The starting design is an 88-residue helical minibinder set against a plastid lipid-associated protein/fibrillin conserved domain-containing protein from Mesangiospermae. Its second and third helices lie across hydrophobic target loops, and the long loop that follows them reaches onto the target's strands. Every structure and outcome described here is computed, and none has been measured.

Target sequence: MAITASSAHLKTPRSSDELCTSHPSQAYLSSKSLSFTPIHNTQIDISYSNKNKLYAIADSWKWRTKVSFFQGFLVKEKDVKKLKEELLEAIAPLDRGAEASQEVQERVDEISRKLEAANKVKEPLKSKLLNGKWELIYTTSQSILQTKRPKFLRPNGKIYQAINVDTLRAQNIETWPFFNQATANLVPLNARRVAVKFDFFRIAGLIPIASPGSGRGQLEITYLDEELRISRGNRGNLFILKMVDPSYRVPL

Starting design: DVLSDEDIEELVNINPEDAEKVRPLAPQIATFTQRLSRRLGLGREEAKEVFLVFKDMLLDVEDDMVPSSMPWYGESEEAEERRARRRR

Predicted complex (target, then binder):
Amino acid sequence: MAITASSAHLKTPRSSDELCTSHPSQAYLSSKSLSFTPIHNTQIDISYSNKNKLYAIADSWKWRTKVSFFQGFLVKEKDVKKLKEELLEAIAPLDRGAEASQEVQERVDEISRKLEAANKVKEPLKSKLLNGKWELIYTTSQSILQTKRPKFLRPNGKIYQAINVDTLRAQNIETWPFFNQATANLVPLNARRVAVKFDFFRIAGLIPIASPGSGRGQLEITYLDEELRISRGNRGNLFILKMVDPSYRVPL
Amino acid sequence: DVLSDEDIEELVNINPEDAEKVRPLAPQIATFTQRLSRRLGLGREEAKEVFLVFKDMLLDVEDDMVPSSMPWYGESEEAEERRARRRR
Repeated sequence: MAITASSAHLKTPRSSDELCTSHPSQAYLSSKSLSFTPIHNTQIDISYSNKNKLYAIADSWKWRTKVSFFQGFLVKEKDVKKLKEELLEAIAPLDRGAEASQEVQERVDEISRKLEAANKVKEPLKSKLLNGKWELIYTTSQSILQTKRPKFLRPNGKIYQAINVDTLRAQNIETWPFFNQATANLVPLNARRVAVKFDFFRIAGLIPIASPGSGRGQLEITYLDEELRISRGNRGNLFILKMVDPSYRVPL
Repeated sequence: DVLSDEDIEELVNINPEDAEKVRPLAPQIATFTQRLSRRLGLGREEAKEVFLVFKDMLLDVEDDMVPSSMPWYGESEEAEERRARRRR
């Protein structure tokens, strides 16, 4: 069986993701809870235009950097705990997101942005907190949720992602009903963004498929603590994960 | 058992453009389909759905696309269009 996973389509048509706000200068998260346009209003009673992004990015970046540091510094531990409780309550009835209306997705995104503004781990890809096995508890990604499949064939079991920051290896683990797995190399693009290069797949627990590393994606880790991780993917999808085994390490 | 040889042949040919890619995979797809159908007590029509979903997963790999089981990877518009064309 000669099944090959090379990504002839990977590089160009998918664009490397408007999602990261496209700037290496990083659109800091400090004021995003007030606006969905990244970072880009002036301070004139919020008359901030994306057309003036160049100037606004410079001013906004300085202002947002200062505000984000100030907000993160002043956010007390109990306020973060309340936000995490609010988030978990909001996602609990959603079947990992499959039952989320657009309004609920916007609510989850809003809570997530408040947590991201309070994030204390500024370089998550260097943090040992990232190590271990994480469970995906919410996503907006339809390629993961598979809501067009008959319900009994959706990925109804738990879905995990394991990361080892020392080896830069990641492992995606689906359980019931297909038990698919994938491993990947992580290629840091900056302190928070990572390119993901898959190199091996196992389909239905049976069919090993070596990939030449052409399956790709990008992910930005926007919140990290001991229990919770928030990530945003290159197509604007949100991923919320909880830690389930901090001692787990990706097999070779 | 749940799917006859005739059922499998129909499913292999459901999209003629893919039939030659699917045919060498059909024994593995059928084996998986039978095991899952037995575990879940599926009837014939539900077993056909299992066959078609697993077929699409294997065709994704054959088309050099990332399987849809990857938790953080976003959707490719090109990949979704290919899957839509395959689903009938």

On helix 2, binder Q28 and F32 meet target I207, F178 and A204, while binder L36, R39 and L40 gather around target W176. Helix 3 runs from target F152 and L153 past F178 to I203 and I209. In the binder's long loop, M70, P71, W72 and Y73 rest on the strands.

Trial 1 makes the substitution V53->M in helix 3 and comes out behind the starting design in the prediction. Valine touches target R149, L153 and F178. Methionine keeps R149 and L153 but loses F178, and binder V50 parts from target F152. A compact, branched side chain may fit this spot better than a long, flexible one. V53 stays.

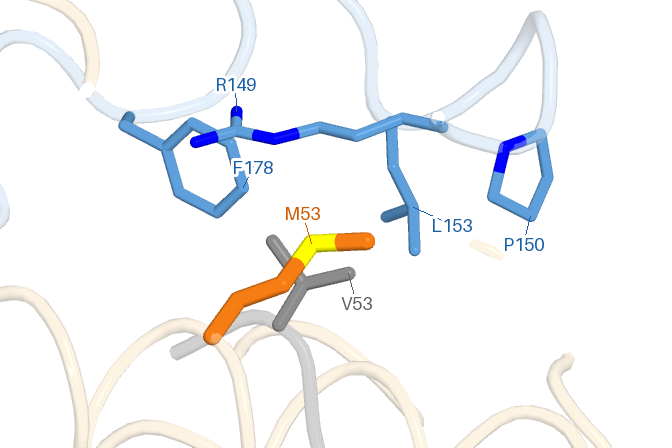
V53->M with target R149, L153 and F178, showing the old side chain in gray, the new one in orange and target residues in blue. The close-ups each come from a single predicted structure, whose polar contacts are dashed; the discussion ignores those that don't recur across predictions.

With P71->N in trial 2, the modelled interface improves. Proline in the long loop lies against target I144 and N172, whereas asparagine only grazes S143 and I144. The binder shifts, and its W72 leaves target V196 and L219 for L136, I144 and I159, while its M70 loses target F201. The benefit plausibly comes from freeing the backbone so that the loop can settle differently. This design becomes the running best.

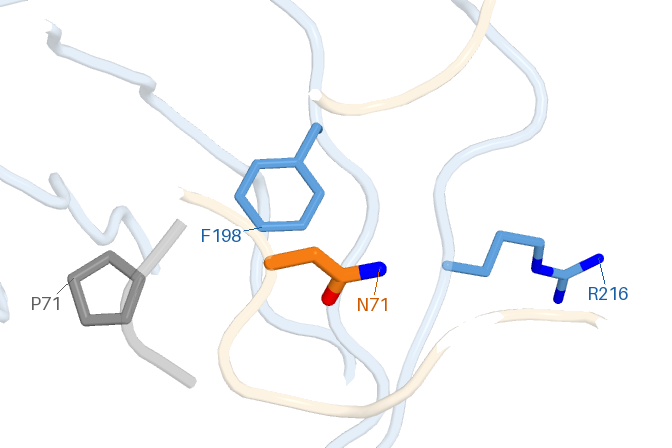
P71->N, with the old binder laid onto the new pose and target F198 and R216 drawn.

Trial 3, L40->M/W72->F, is predicted to be harmless. Methionine in helix 2 keeps target W176 and adds F152, while the smaller ring at binder position 72 retains tryptophan's partners except target L241. A gain could be offsetting a loss, but the pair does not separate the two. Like any variant that only draws level, it is not carried forward.

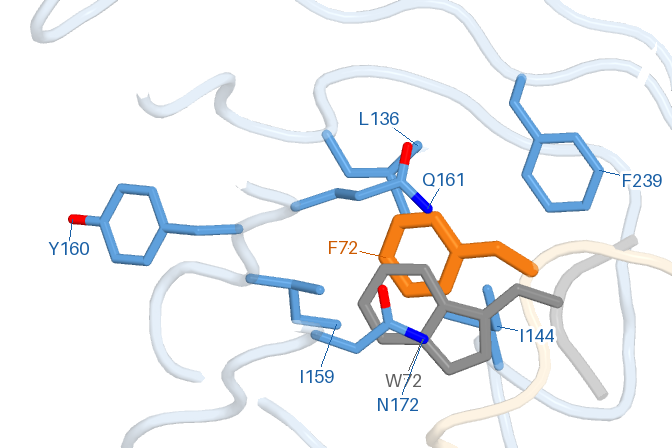
W72->F among target L136, I144, I159, Q161, N172 and F239.

V61->I, in trial 4, comes out level with the running best. The larger side chain in helix 3 keeps target I209 and also reaches I203, so there appears to be room for an extra carbon but little reward for it.

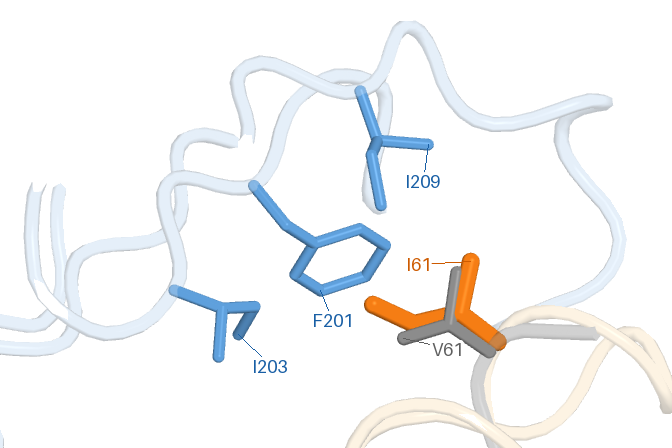
V61->I near target F201, I203 and I209, with the old binder laid onto the new pose.

In trial 5, M57->L leaves the prediction about where it was. Either side chain reaches from helix 3 to target F178, and binder P67 picks up target I203. Leucine seems to supply much the same nonpolar surface as methionine.

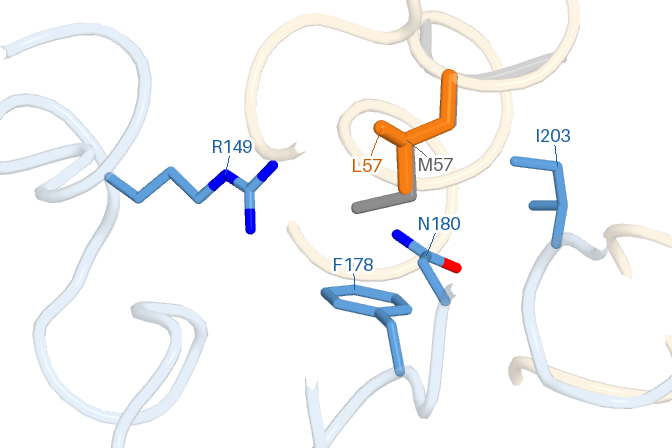
M57->L with target R149, F178, N180 and I203.

Trial 6 puts S68->P into the long loop, and the modelled interface holds steady. Serine's hydrogen bond to target Q146 gives way to proline resting against S143, and binder V61 gains target I203. That hydrogen bond looks dispensable.

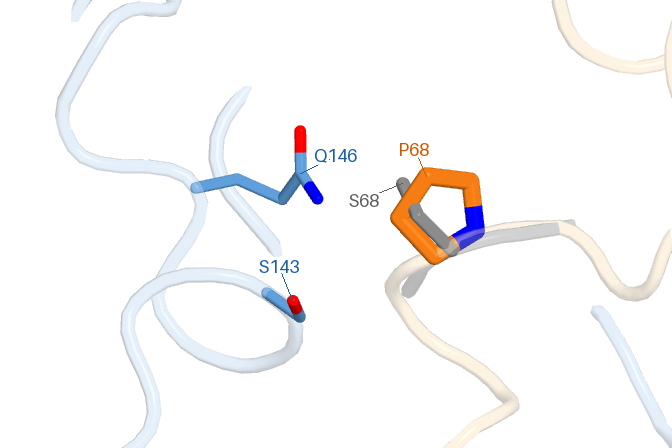
S68->P beside target S143 and Q146.

Y73->H is predicted to be harmless in trial 7. The loop tyrosine covers target V196, F198, G217 and Q218, and histidine keeps just F198 and G217. A smaller ring apparently suffices on this part of the strands.

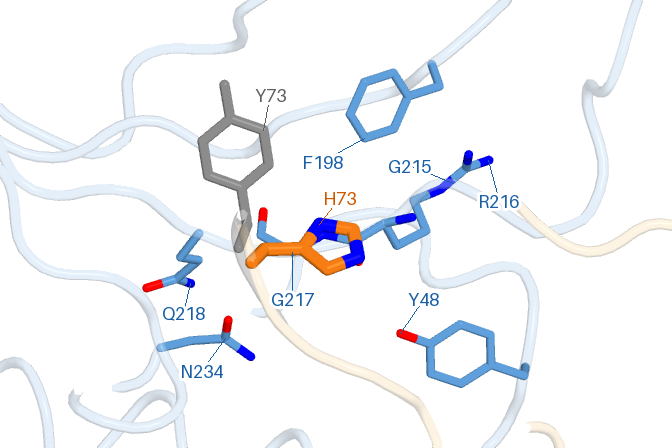
Y73->H with target F198, R216, G217 and Q218.

Trial 8, N71->E, comes out neither ahead nor behind. Glutamate brushes target S143 and I144 as lightly as asparagine does, and also skims S141. This fits the idea that the earlier gain owes more to removing proline than to asparagine itself. N71 remains in the running best.

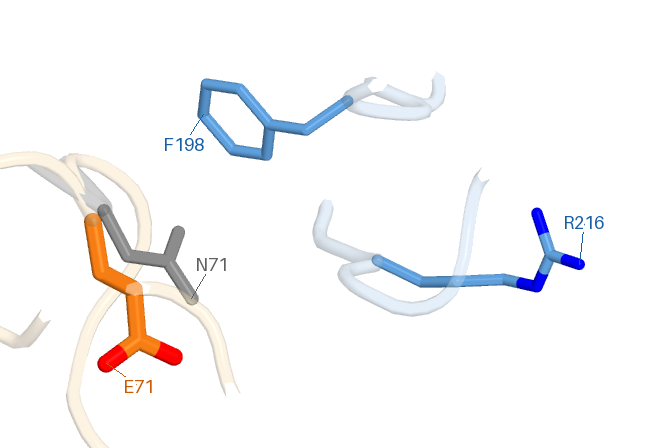
N71->E with target F198 and R216 drawn.

The prediction changes little with R39->W in trial 9. Both residues lean from helix 2 onto target W176. Arginine's long, flat-tipped side chain may already offer that ring as much useful surface as a second tryptophan can.

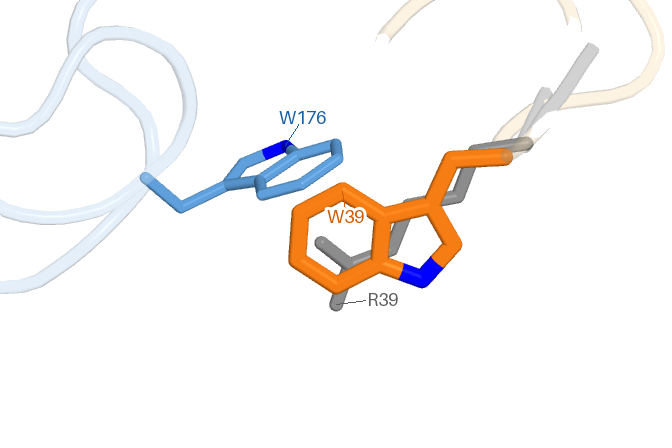
R39->W next to target W176.

Trial 10 makes E80->S in helix 4, which is predicted to be harmless. Glutamate forms a salt bridge with target R235, while serine has no lasting contact with the target. The bridge seems to contribute little, as is common when water competes for the charges.

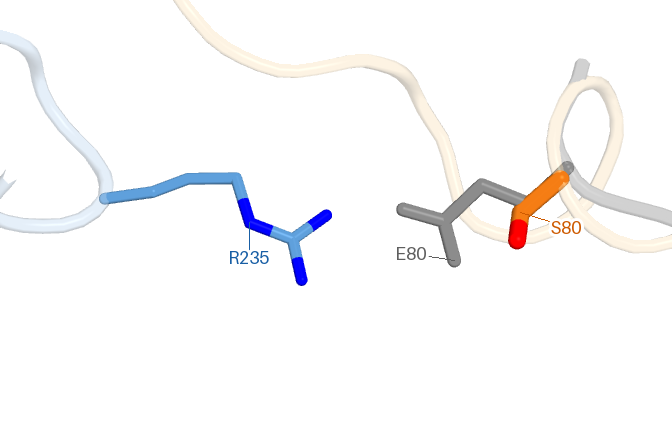
E80->S and target R235.

After E49->Y in trial 11, the modelled interface is about as good as before. Glutamate and tyrosine both extend from helix 3 to target P150, and the aromatic ring finds no further partner.

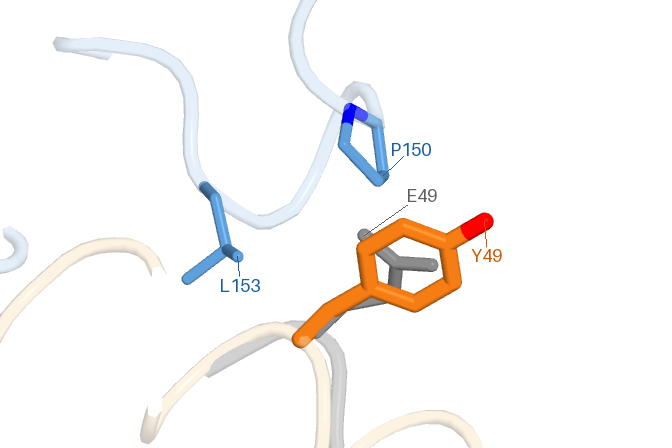
E49->Y with target P150 and L153.

Trial 12 combines E46->I/E75->Q, and the modelled interface deteriorates. In helix 3, isoleucine hardly reaches target F152, where glutamate lay against the ring. In the loop, glutamine preserves the backbone hydrogen bond to target R235. Elsewhere, binder V50 and V53 lose target F152 and L153 respectively, binder F32 trades target F178 for L206, and binder M70 regains target F201. Looser cover around F152 is a possible cause, but neither substitution can be blamed alone. Both are dropped.

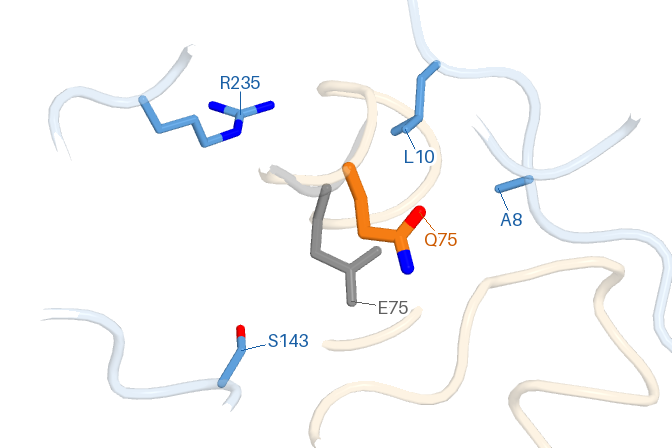
E75->Q with target S143 and R235.

F32->L/W72->M, in trial 13, comes out even with the running best. Leucine in helix 2 meets target I207 in place of F178 and A204, while binder L36 takes up contact with F178. Methionine in the loop keeps target L136, I144, Q161, N172 and F239 but misses I159 and L241. Other hydrophobic side chains seem able to stand in for these aromatics. Binder V50 and V53 lose the same partners as in trial 12, so those losses alone do not explain that setback.

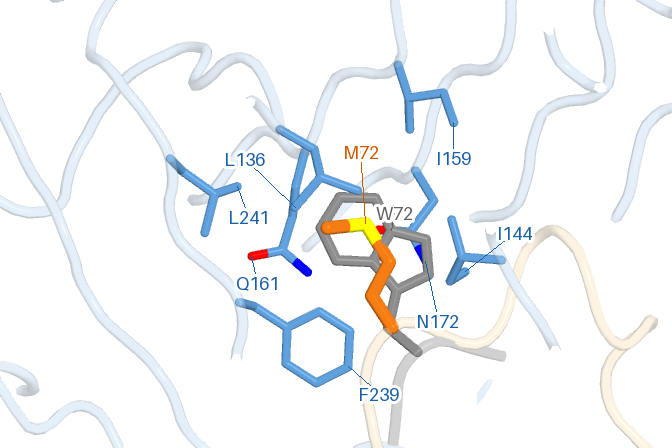
W72->M among target L136, I144, I159, Q161, N172, F239 and L241.

Trial 14 makes L25->Y in helix 2 and comes out far ahead in the prediction. Leucine has no consistent target partner, whereas tyrosine reaches target I207. As the binder shifts, its F32 gains target L206, its L58 lies against I207 and its V61 gains F201. The binder gives up the S68 hydrogen bond to target Q146 and the W72 contact with target I159. The longer aromatic side chain probably helps both helices close around the hydrophobic target loop from F201 to I209. Y25 joins N71 in the running best.

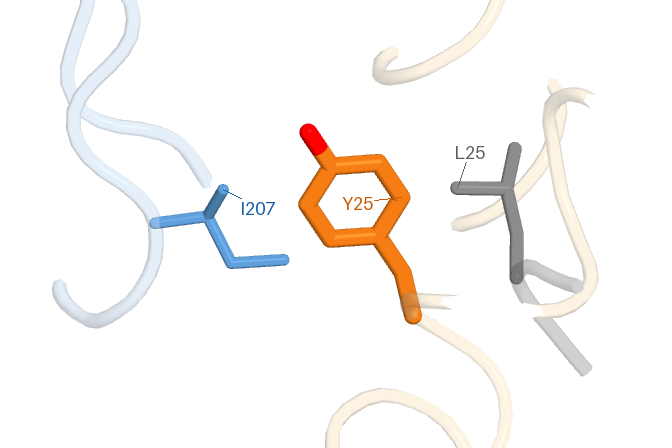
L25->Y beside target I207.

In trial 15, F54->V/L58->V is predicted to be helpful. Both positions lie in helix 3. Binder position 54 goes from touching target I203, A204 and I207 to F178 and A204, and position 58 moves from target I207 to I203 and I209. On helix 2, Y25 adds target I209, Q28 forms a hydrogen bond to the backbone of target L206, and T31 also meets L206. Binder F32 lets go of L206, and binder V50 of target F152. The smaller side chains may let the target loop nestle more closely between the helices, though the credit belongs to the pair. Both are carried forward.

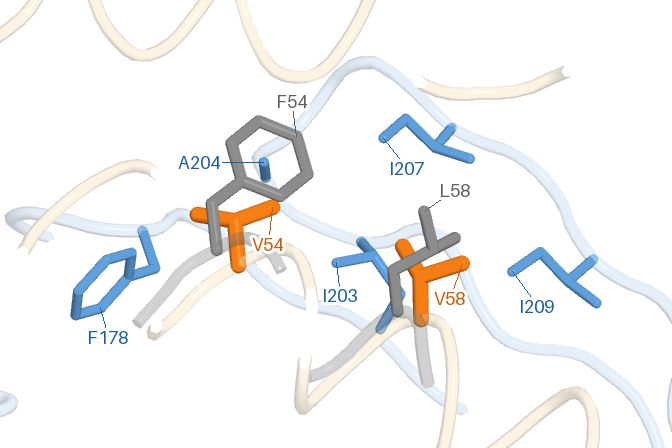
F54->V/L58->V with target F178, I203, A204, I207 and I209.

Trial 16, D64->G, leaves the prediction essentially unchanged. This loop aspartate hydrogen-bonds to target S211 and S214, touches P212, and holds R216 through a salt bridge and a backbone hydrogen bond. Glycine makes only a backbone hydrogen bond with target G215, and binder V58 loses target I209. The contacts do not explain why so much can go at so little cost. D64 stays.

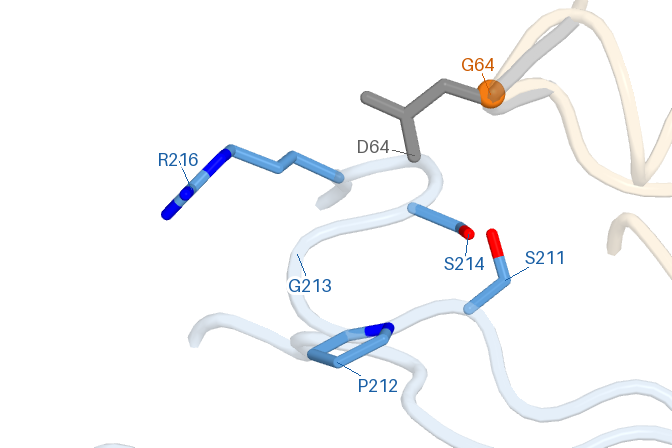
D64->G with target S211, P212, S214 and R216.

The best design overall is that of trial 15, carrying L25->Y/F54->V/L58->V/P71->N. It comes out far ahead of the start, with a confidently predicted interface.

Final design: DVLSDEDIEELVNINPEDAEKVRPYAPQIATFTQRLSRRLGLGREEAKEVFLVVKDMVLDVEDDMVPSSMNWYGESEEAEERRARRRR

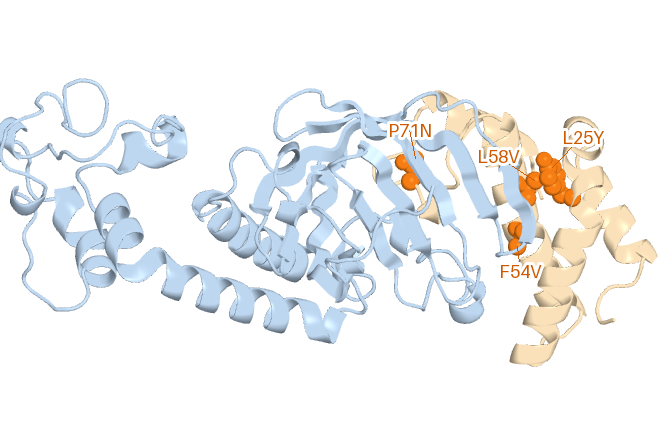
The whole final complex, with the target in pale blue, the binder in pale orange and the side chains that differ from the start as orange spheres.

The predictions favor a binder that surrounds the target's hydrophobic F201 to I209 loop, with a tyrosine at binder position 25, small branched residues together at 54 and 58, and Q28, T31 and V61 alongside. Binder positions 32, 36, 40, 53 and 57 supply nonpolar cover for target W176 and F178, with valine preferred to methionine at 53. Over the strands, the predictions favor a residue such as asparagine or glutamate at binder position 71, and accept several sizeable hydrophobic side chains at 72 and either tyrosine or histidine at 73. The polar side-chain contacts of binder D64, S68 and E80 each appear optional, and extra bulk at 39, 49 or 61 brings no predicted gain. The choices to avoid are proline at 71, methionine at 53 and the combination E46->I/E75->Q.